Minibinder mutations against the LPP20 lipoprotein

The site on this Bacteroidaceae LPP20 lipoprotein posed a problem of mixed chemistry: a greasy, leucine-rich helix ran into a partly polar loop, with beta strands alongside. A binder had to cover the hydrophobic surface without burying polar groups that lacked partners.

Target sequence: MKKSSLIFLLLYLLQSFTVWGADNDKNYFVATQTASASSVTVARQKAMLHARNLLATMINGKIKNVSESYIRNQTNTGESADEFITETQMAVKMLLKGAKITDESVISEQKGKYTVCITLQLRKDECLNTLCHTLSESESTQNSFQKDLFMQLWKNE

Starting binder sequence: GREEVQALRARVDRKTLRVALRIFGERGLVPEDDEELAAQYRDLPPEEKVRAIIRLLRMLNADEPHPDFDELIRDNEELLAAMQ

Here is the predicted structure of the unmutated complex.
């Protein structure tokens, strides 16, 4: 096996299996991704996109679990479930704009090919606060949103 | 439990990635995309993915030794033991 293929496979295995929301990082969603391109600028843009997509997957997975539990446990009835889901999805898009780059490296150049690695993170308490703020302020959810229940389920999920 | 092991896996994976990327950068090593190779490993159980990581680290360490590769191998072996 070529050394360049060994390196690729190692990076693939480490990046393709994602465990997030784990106890070892209770305060942050953390995503690390690589990308390659003919220029550093393009490689960086691709790595950022990949890392944002992975971060979004982590956050949406958490929100899906919390939302399912919230809808089962809330005492209000009616159509607010769809509006709740819509507002949380909108809030996630805003949250991803706030993700911070905590590490960036250019690995190497070979015949005009650059590989960039980006790590993004986003504070879990900021995610919770933004979600609670959005749901409390939106006309579609403000009168039915049970903030304390949502926060309890967020911390338990 | 399962959640405790997943958390350990995440910590070990992140450390392994960070340290390996640093070494690759220091040595000017560049990955070459190989989707056919990636496909062979995509659906492996978690334990088998960790075994593959250990084998790859050992191969890299045998080719060009580095004390940090020795440490990563130990960390992943401890992870594998915890998964069993």
């Amino acid at each position: 096996m070529k050394k360049s293929s060994l390196i690729f496979l190692l990076l693939y295995l480490l990046q393709s299996f994602t465990v997030w929301g784990a106890d070892n990082d209770k305060n942050y969603f953390v995503a690390t991704q690589t990308a390659s391109a003919s220029s550093v600028t393009v490689a960086r843009q691709k790595a950022m996109l990949h890392a944002r997509n992975l971060l979004a997957t982590m956050i949406n997975g958490k929100i899906k679990n919390v939302s399912e539990s919230y809808i089962r446990n809330q005492t209000n009835t009616g159509e607010s479930a769809d509006e709740f889901i819509t507002e949380t999805q909108m809030a996630v898009k805003m949250l991803l704009k706030g993700a911070k780059i905590t590490d960036e490296s250019v690995i190497s150049e070979q015949k005009g090919k650059y590989t960039v690695c980006i790590t993004l993170q986003l504070r879990k308490d900021e995610c919770l606060n933004t979600l609670c703020h959005t749901l409390s302020e939106s006309e579609s959810t403000q009168n039915s949103f049970q903030k304390d229940l949502f926060m309890q389920l967020w911390k338990n999920e | 439990g399962r959640e405790e092991v997943q958390a350990l896996r995440a910590r070990v994976d992140r450390k392994t990635l960070r340290v390996a990327l640093r070494i690759f950068g220091e040595r000017g090593l560049v990955p070459e995309d190989d989707e056919e190779l990636a496909a062979q490993y995509r659906d492996l159980p978690p334990e088998e993915k960790v075994r593959a990581i250990i084998r790859l680290l050992r191969m890299l360490n045998a080719d060009e030794p580095h004390p940090d590769f020795d440490e990563l191998i130990r960390d992943n072996e401890e992870l594998l033991a915890a998964m069993q």

All structures were predicted, and each verdict on binding came from computed assessments of their interfaces, not from experiment. Every design was made from, and compared with, the best so far, called the reference. Initially this was the starting design, a helical minibinder of 84 residues.

The first design, R42->A in the binder's second helix, was expected to bind about as well as the reference. Arginine had hydrogen-bonded to target Y12, which alanine only grazed, so that bond appeared dispensable. The mutation was not kept.

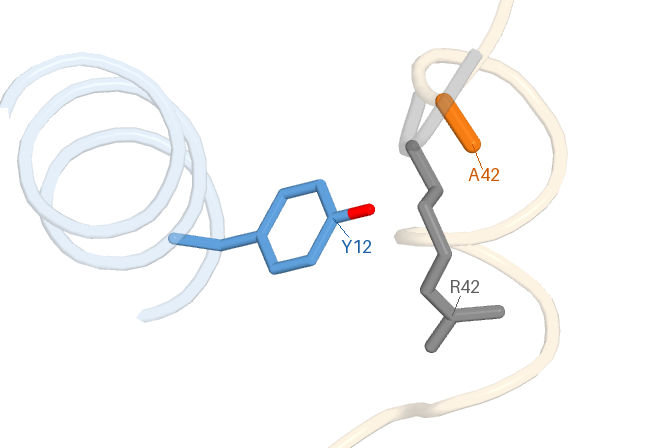
R42->A beside target Y12, with the old side chain gray, the new one orange and target residues blue, as in all close-ups. These views use one predicted model apiece and draw its polar contacts as dashes; a bond that most other predictions lack is treated as absent in the text.

R11->E, in the first helix, also left predicted binding about level and was set aside. Arginine had rested against target loop residue N24, whereas glutamate found no lasting partner. Binder Q6 gained a backbone hydrogen bond to N24, perhaps offsetting the loss.

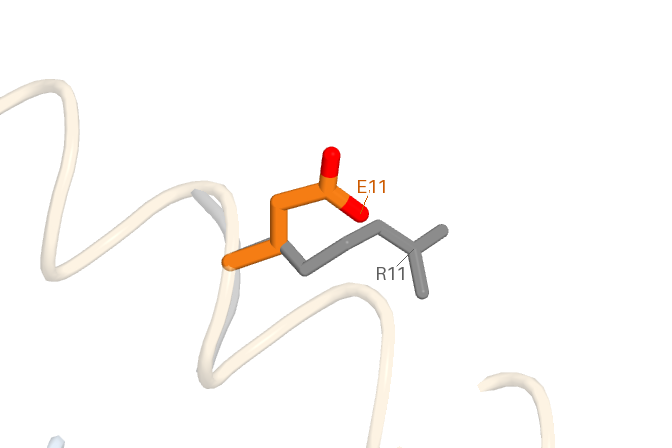
R11->E, with the old binder laid onto the new pose and no target residue close enough to draw.

With Q6->E, near the start of that helix, the expected strength was again essentially unchanged. Glutamine had made no consistent contact, and glutamate merely brushed target N24, probably too lightly for its charge to matter. The reference stayed.

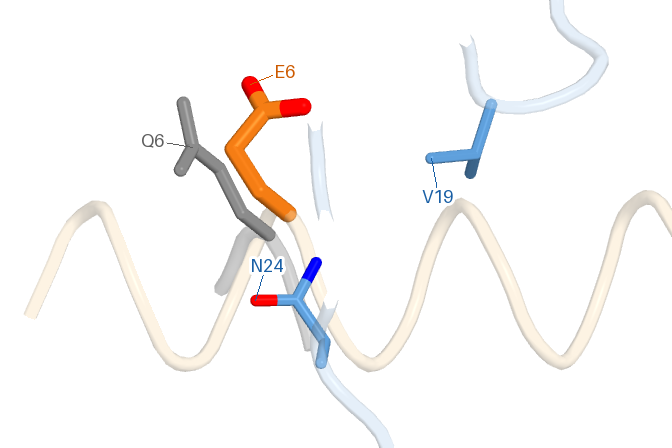
Q6->E with target V19 and N24.

D34->S, in the loop after the binder's first helix, was expected to be neither a stronger nor a weaker binder. Serine lay against target F8 as aspartate had, suggesting that this contact needed no charge. Aspartate was retained.

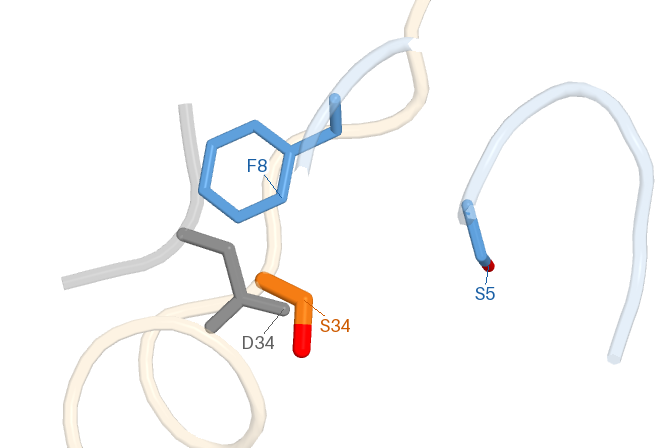
D34->S with target S5 and F8.

Reversing a charge in the same loop, E32->R, made no appreciable difference to predicted binding and was dropped. Arginine gave up the salt bridge to target K2 and one hydrogen bond to target S4, but kept the packing and backbone-to-backbone bond with S4. Exposed salt bridges often contribute little because water competes for both partners.

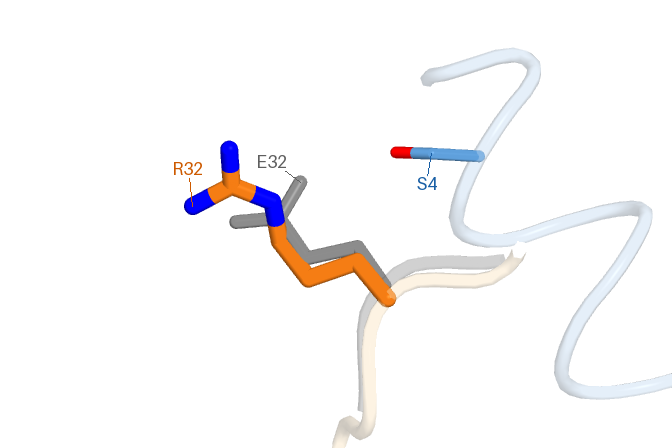
E32->R beside target S4, with the old binder laid onto the new pose.

L21->F, in the first helix, was expected to be a much stronger binder and became the reference. Leucine had touched L11 on the target helix and I107 and C117 on the strands. Phenylalanine kept these and reached target T34, S105, V106, T115 and V116 as well. Its broad, flat ring probably filled a space between helix and strands that leucine had left partly empty.

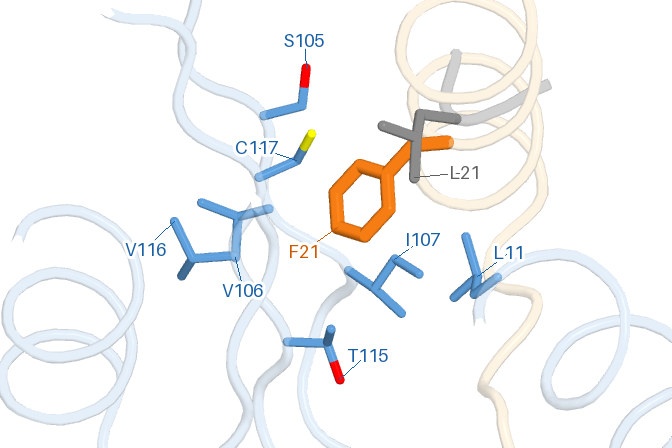
L21->F among target L11, S105, V106, I107, T115, V116 and C117.

R9->L, earlier in that helix, gave a design expected to be a stronger binder, and it was carried forward. Both side chains packed against target F17, but leucine plausibly offered the ring a better nonpolar partner. Binder D13 also gained contact with F17, and binder K49 formed a hydrogen bond to target S16, so the benefit may have been partly indirect.

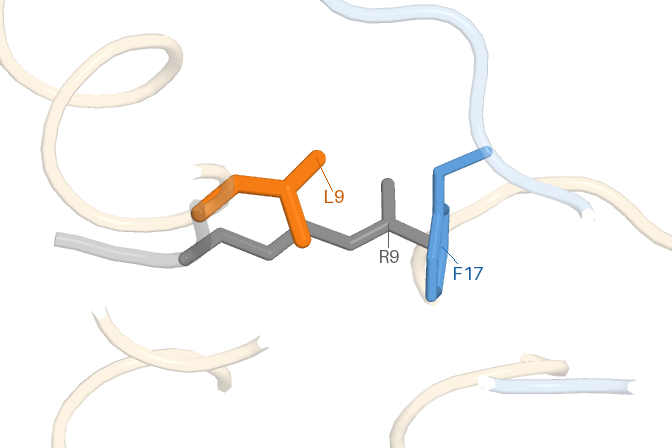
R9->L against target F17.

A much weaker binder was expected from F21->E, which was discarded. The ring's contacts with the strands vanished, and glutamate only skimmed target L11 and Q15. A carboxylate is costly to strip of water and was presumably a poor fit for this largely nonpolar space.

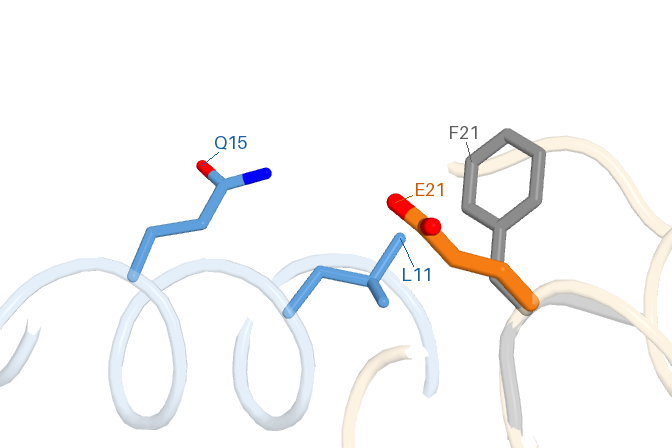
F21->E near target L11 and Q15, with the old binder laid onto the new pose.

F24->L, late in the first helix, was expected to be a weaker binder and was not adopted. Phenylalanine had spanned I7, L10 and L11 on the target helix, while leucine reached only I7. Binder F21 picked up contacts with I7 and L10, apparently without making up for the missing ring.

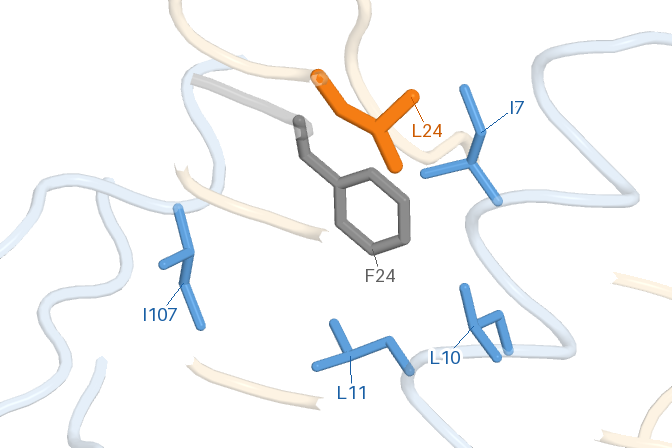
F24->L with target I7, L10, L11 and I107.

D34->N lowered the expected binding strength, so the reference stood. Asparagine still touched target F8, although neighboring binder D33 no longer did. Serine had been tolerated here in an earlier reference, so lost charge alone was an unconvincing cause, and the contacts offered no clear explanation.

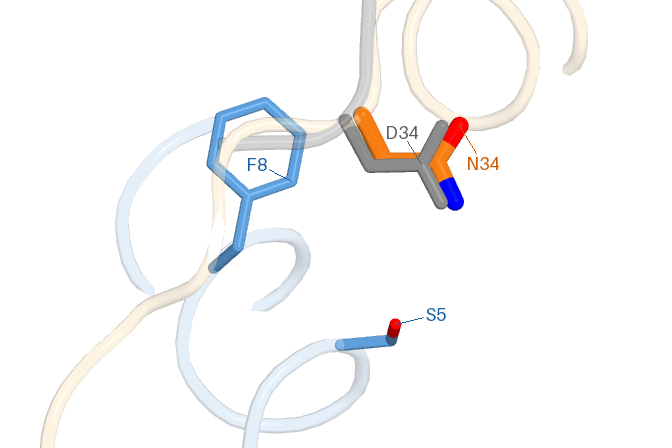
D34->N with target S5 and F8.

For A7->N, in the first helix, the prediction was a stronger binder, and it became the reference. Alanine had hardly reached the target loop. Asparagine packed against target G21 and D23 and hydrogen-bonded to the backbone of A22 and D23, its amide apparently suiting the loop's exposed peptide groups. A new salt bridge between binder R18 and target D103 may also have helped.

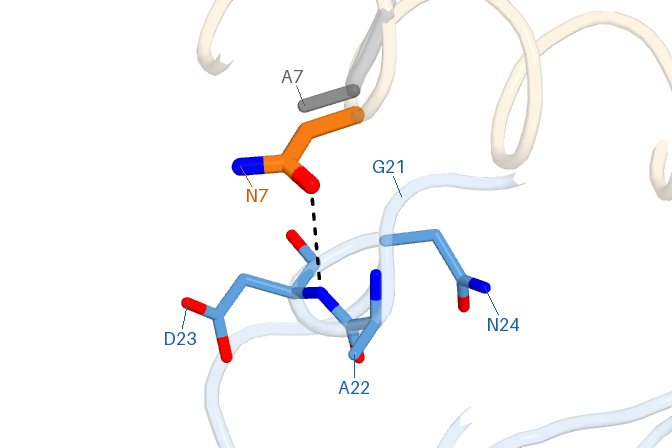
A7->N beside target G21, A22, D23 and N24.

D13->V, midway along the first helix, was expected to be a far weaker binder and was rejected. Aspartate had packed against target L14, F17 and W20. Valine lost W20, and binder N7 lost its contact with target G21. Despite the greasy neighbors, a nonpolar side chain seemed to hold the target loop less well.

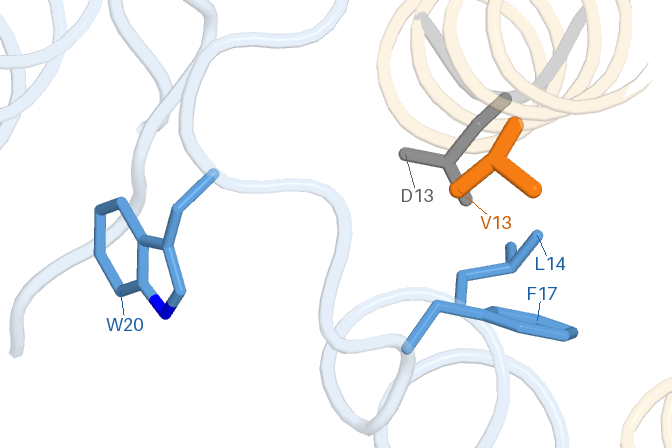
D13->V with target L14, F17 and W20.

Predicted binding fell sharply with L29->E, in the loop after the first helix, and leucine stayed. Glutamate preserved the contacts with target K3 and I7 and even added a salt bridge to K3. However, it put a charge against hydrophobic I7, while binder R27 came close to the like-charged K3 and binder N7 lost its hold on target G21 and D23. These costs probably outweighed the new ion pair.

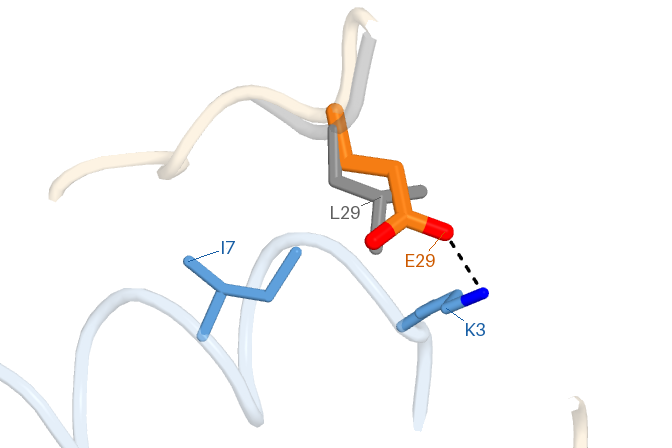
L29->E beside target K3 and I7.

D13->A was likewise expected to be a much weaker binder and was not kept. Alanine touched only target F17, giving up L14 and W20, and binder N7 again lost target G21. Together with the valine result, this suggested that aspartate's shape or polarity helped seat the target loop, though the contacts could not say which.

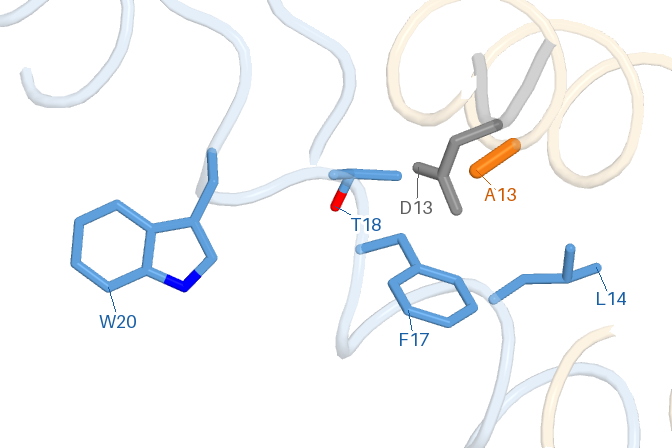
D13->A with target L14, F17, T18 and W20.

L17->V, in the first helix, led to a far weaker expected binder, leaving the reference in place. Leucine had reached from target L14 and Q15 across to strand residues T32 and T34. Valine kept only L14 and T32, and the salt bridge from binder R18 to target D103 disappeared. The shorter side chain probably could not span the gap, and its beta branching is also less suited to a helix.

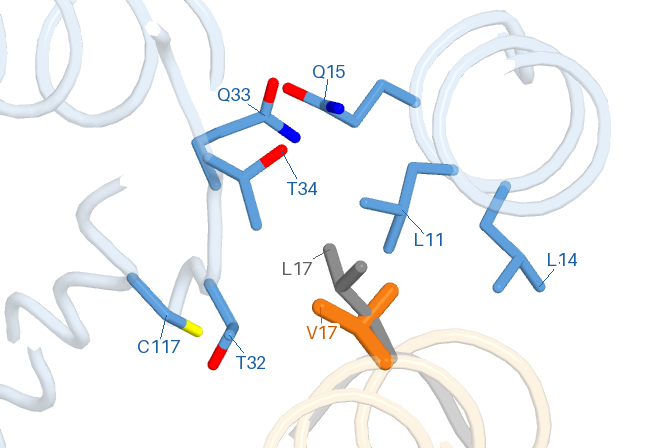
L17->V among target L11, L14, Q15, T32, Q33, T34 and C117.

The best design overall carried A7->N/R9->L/L21->F. It was expected to be a much stronger binder than the starting design, and its interface was predicted with confidence.

Final binder sequence: GREEVQNLLARVDRKTLRVAFRIFGERGLVPEDDEELAAQYRDLPPEEKVRAIIRLLRMLNADEPHPDFDELIRDNEELLAAMQ

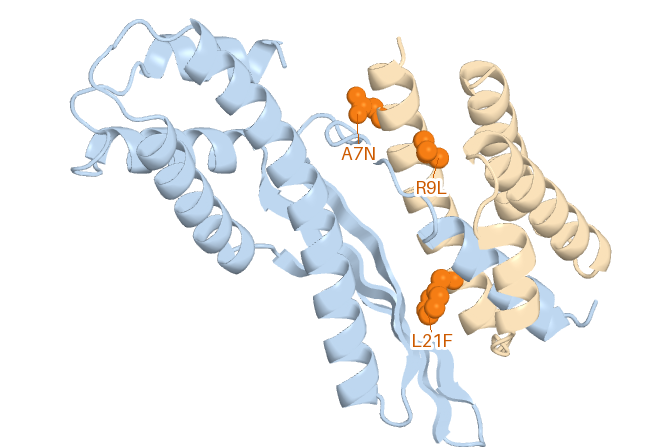
The final complex, with the target pale blue, the binder pale orange and the side chains that differ from the start as orange spheres.

For this target, the predictions favored an interface carried by the binder's first helix. They called for an aromatic ring at binder position 21, between target L11 and the strands around I107 and C117, and another at 24, across target I7, L10 and L11. Leucine suited 17, where reach seemed to matter, as well as 9, against target F17, and 29, against target I7. Along the target loop, they favored asparagine at binder position 7 for backbone hydrogen bonds and aspartate at 13 beside target W20. Binder L37, Y41, I53, L56 and L60 covered more of the target helix but were never varied.

The predictions argued against glutamate at binder positions 21 and 29, shorter side chains at 17 and 24, valine or alanine at 13, and asparagine at 34. The charge changes tried at 6, 11, 32 and 42 had little computed effect, making those positions the likeliest places to tolerate further variation.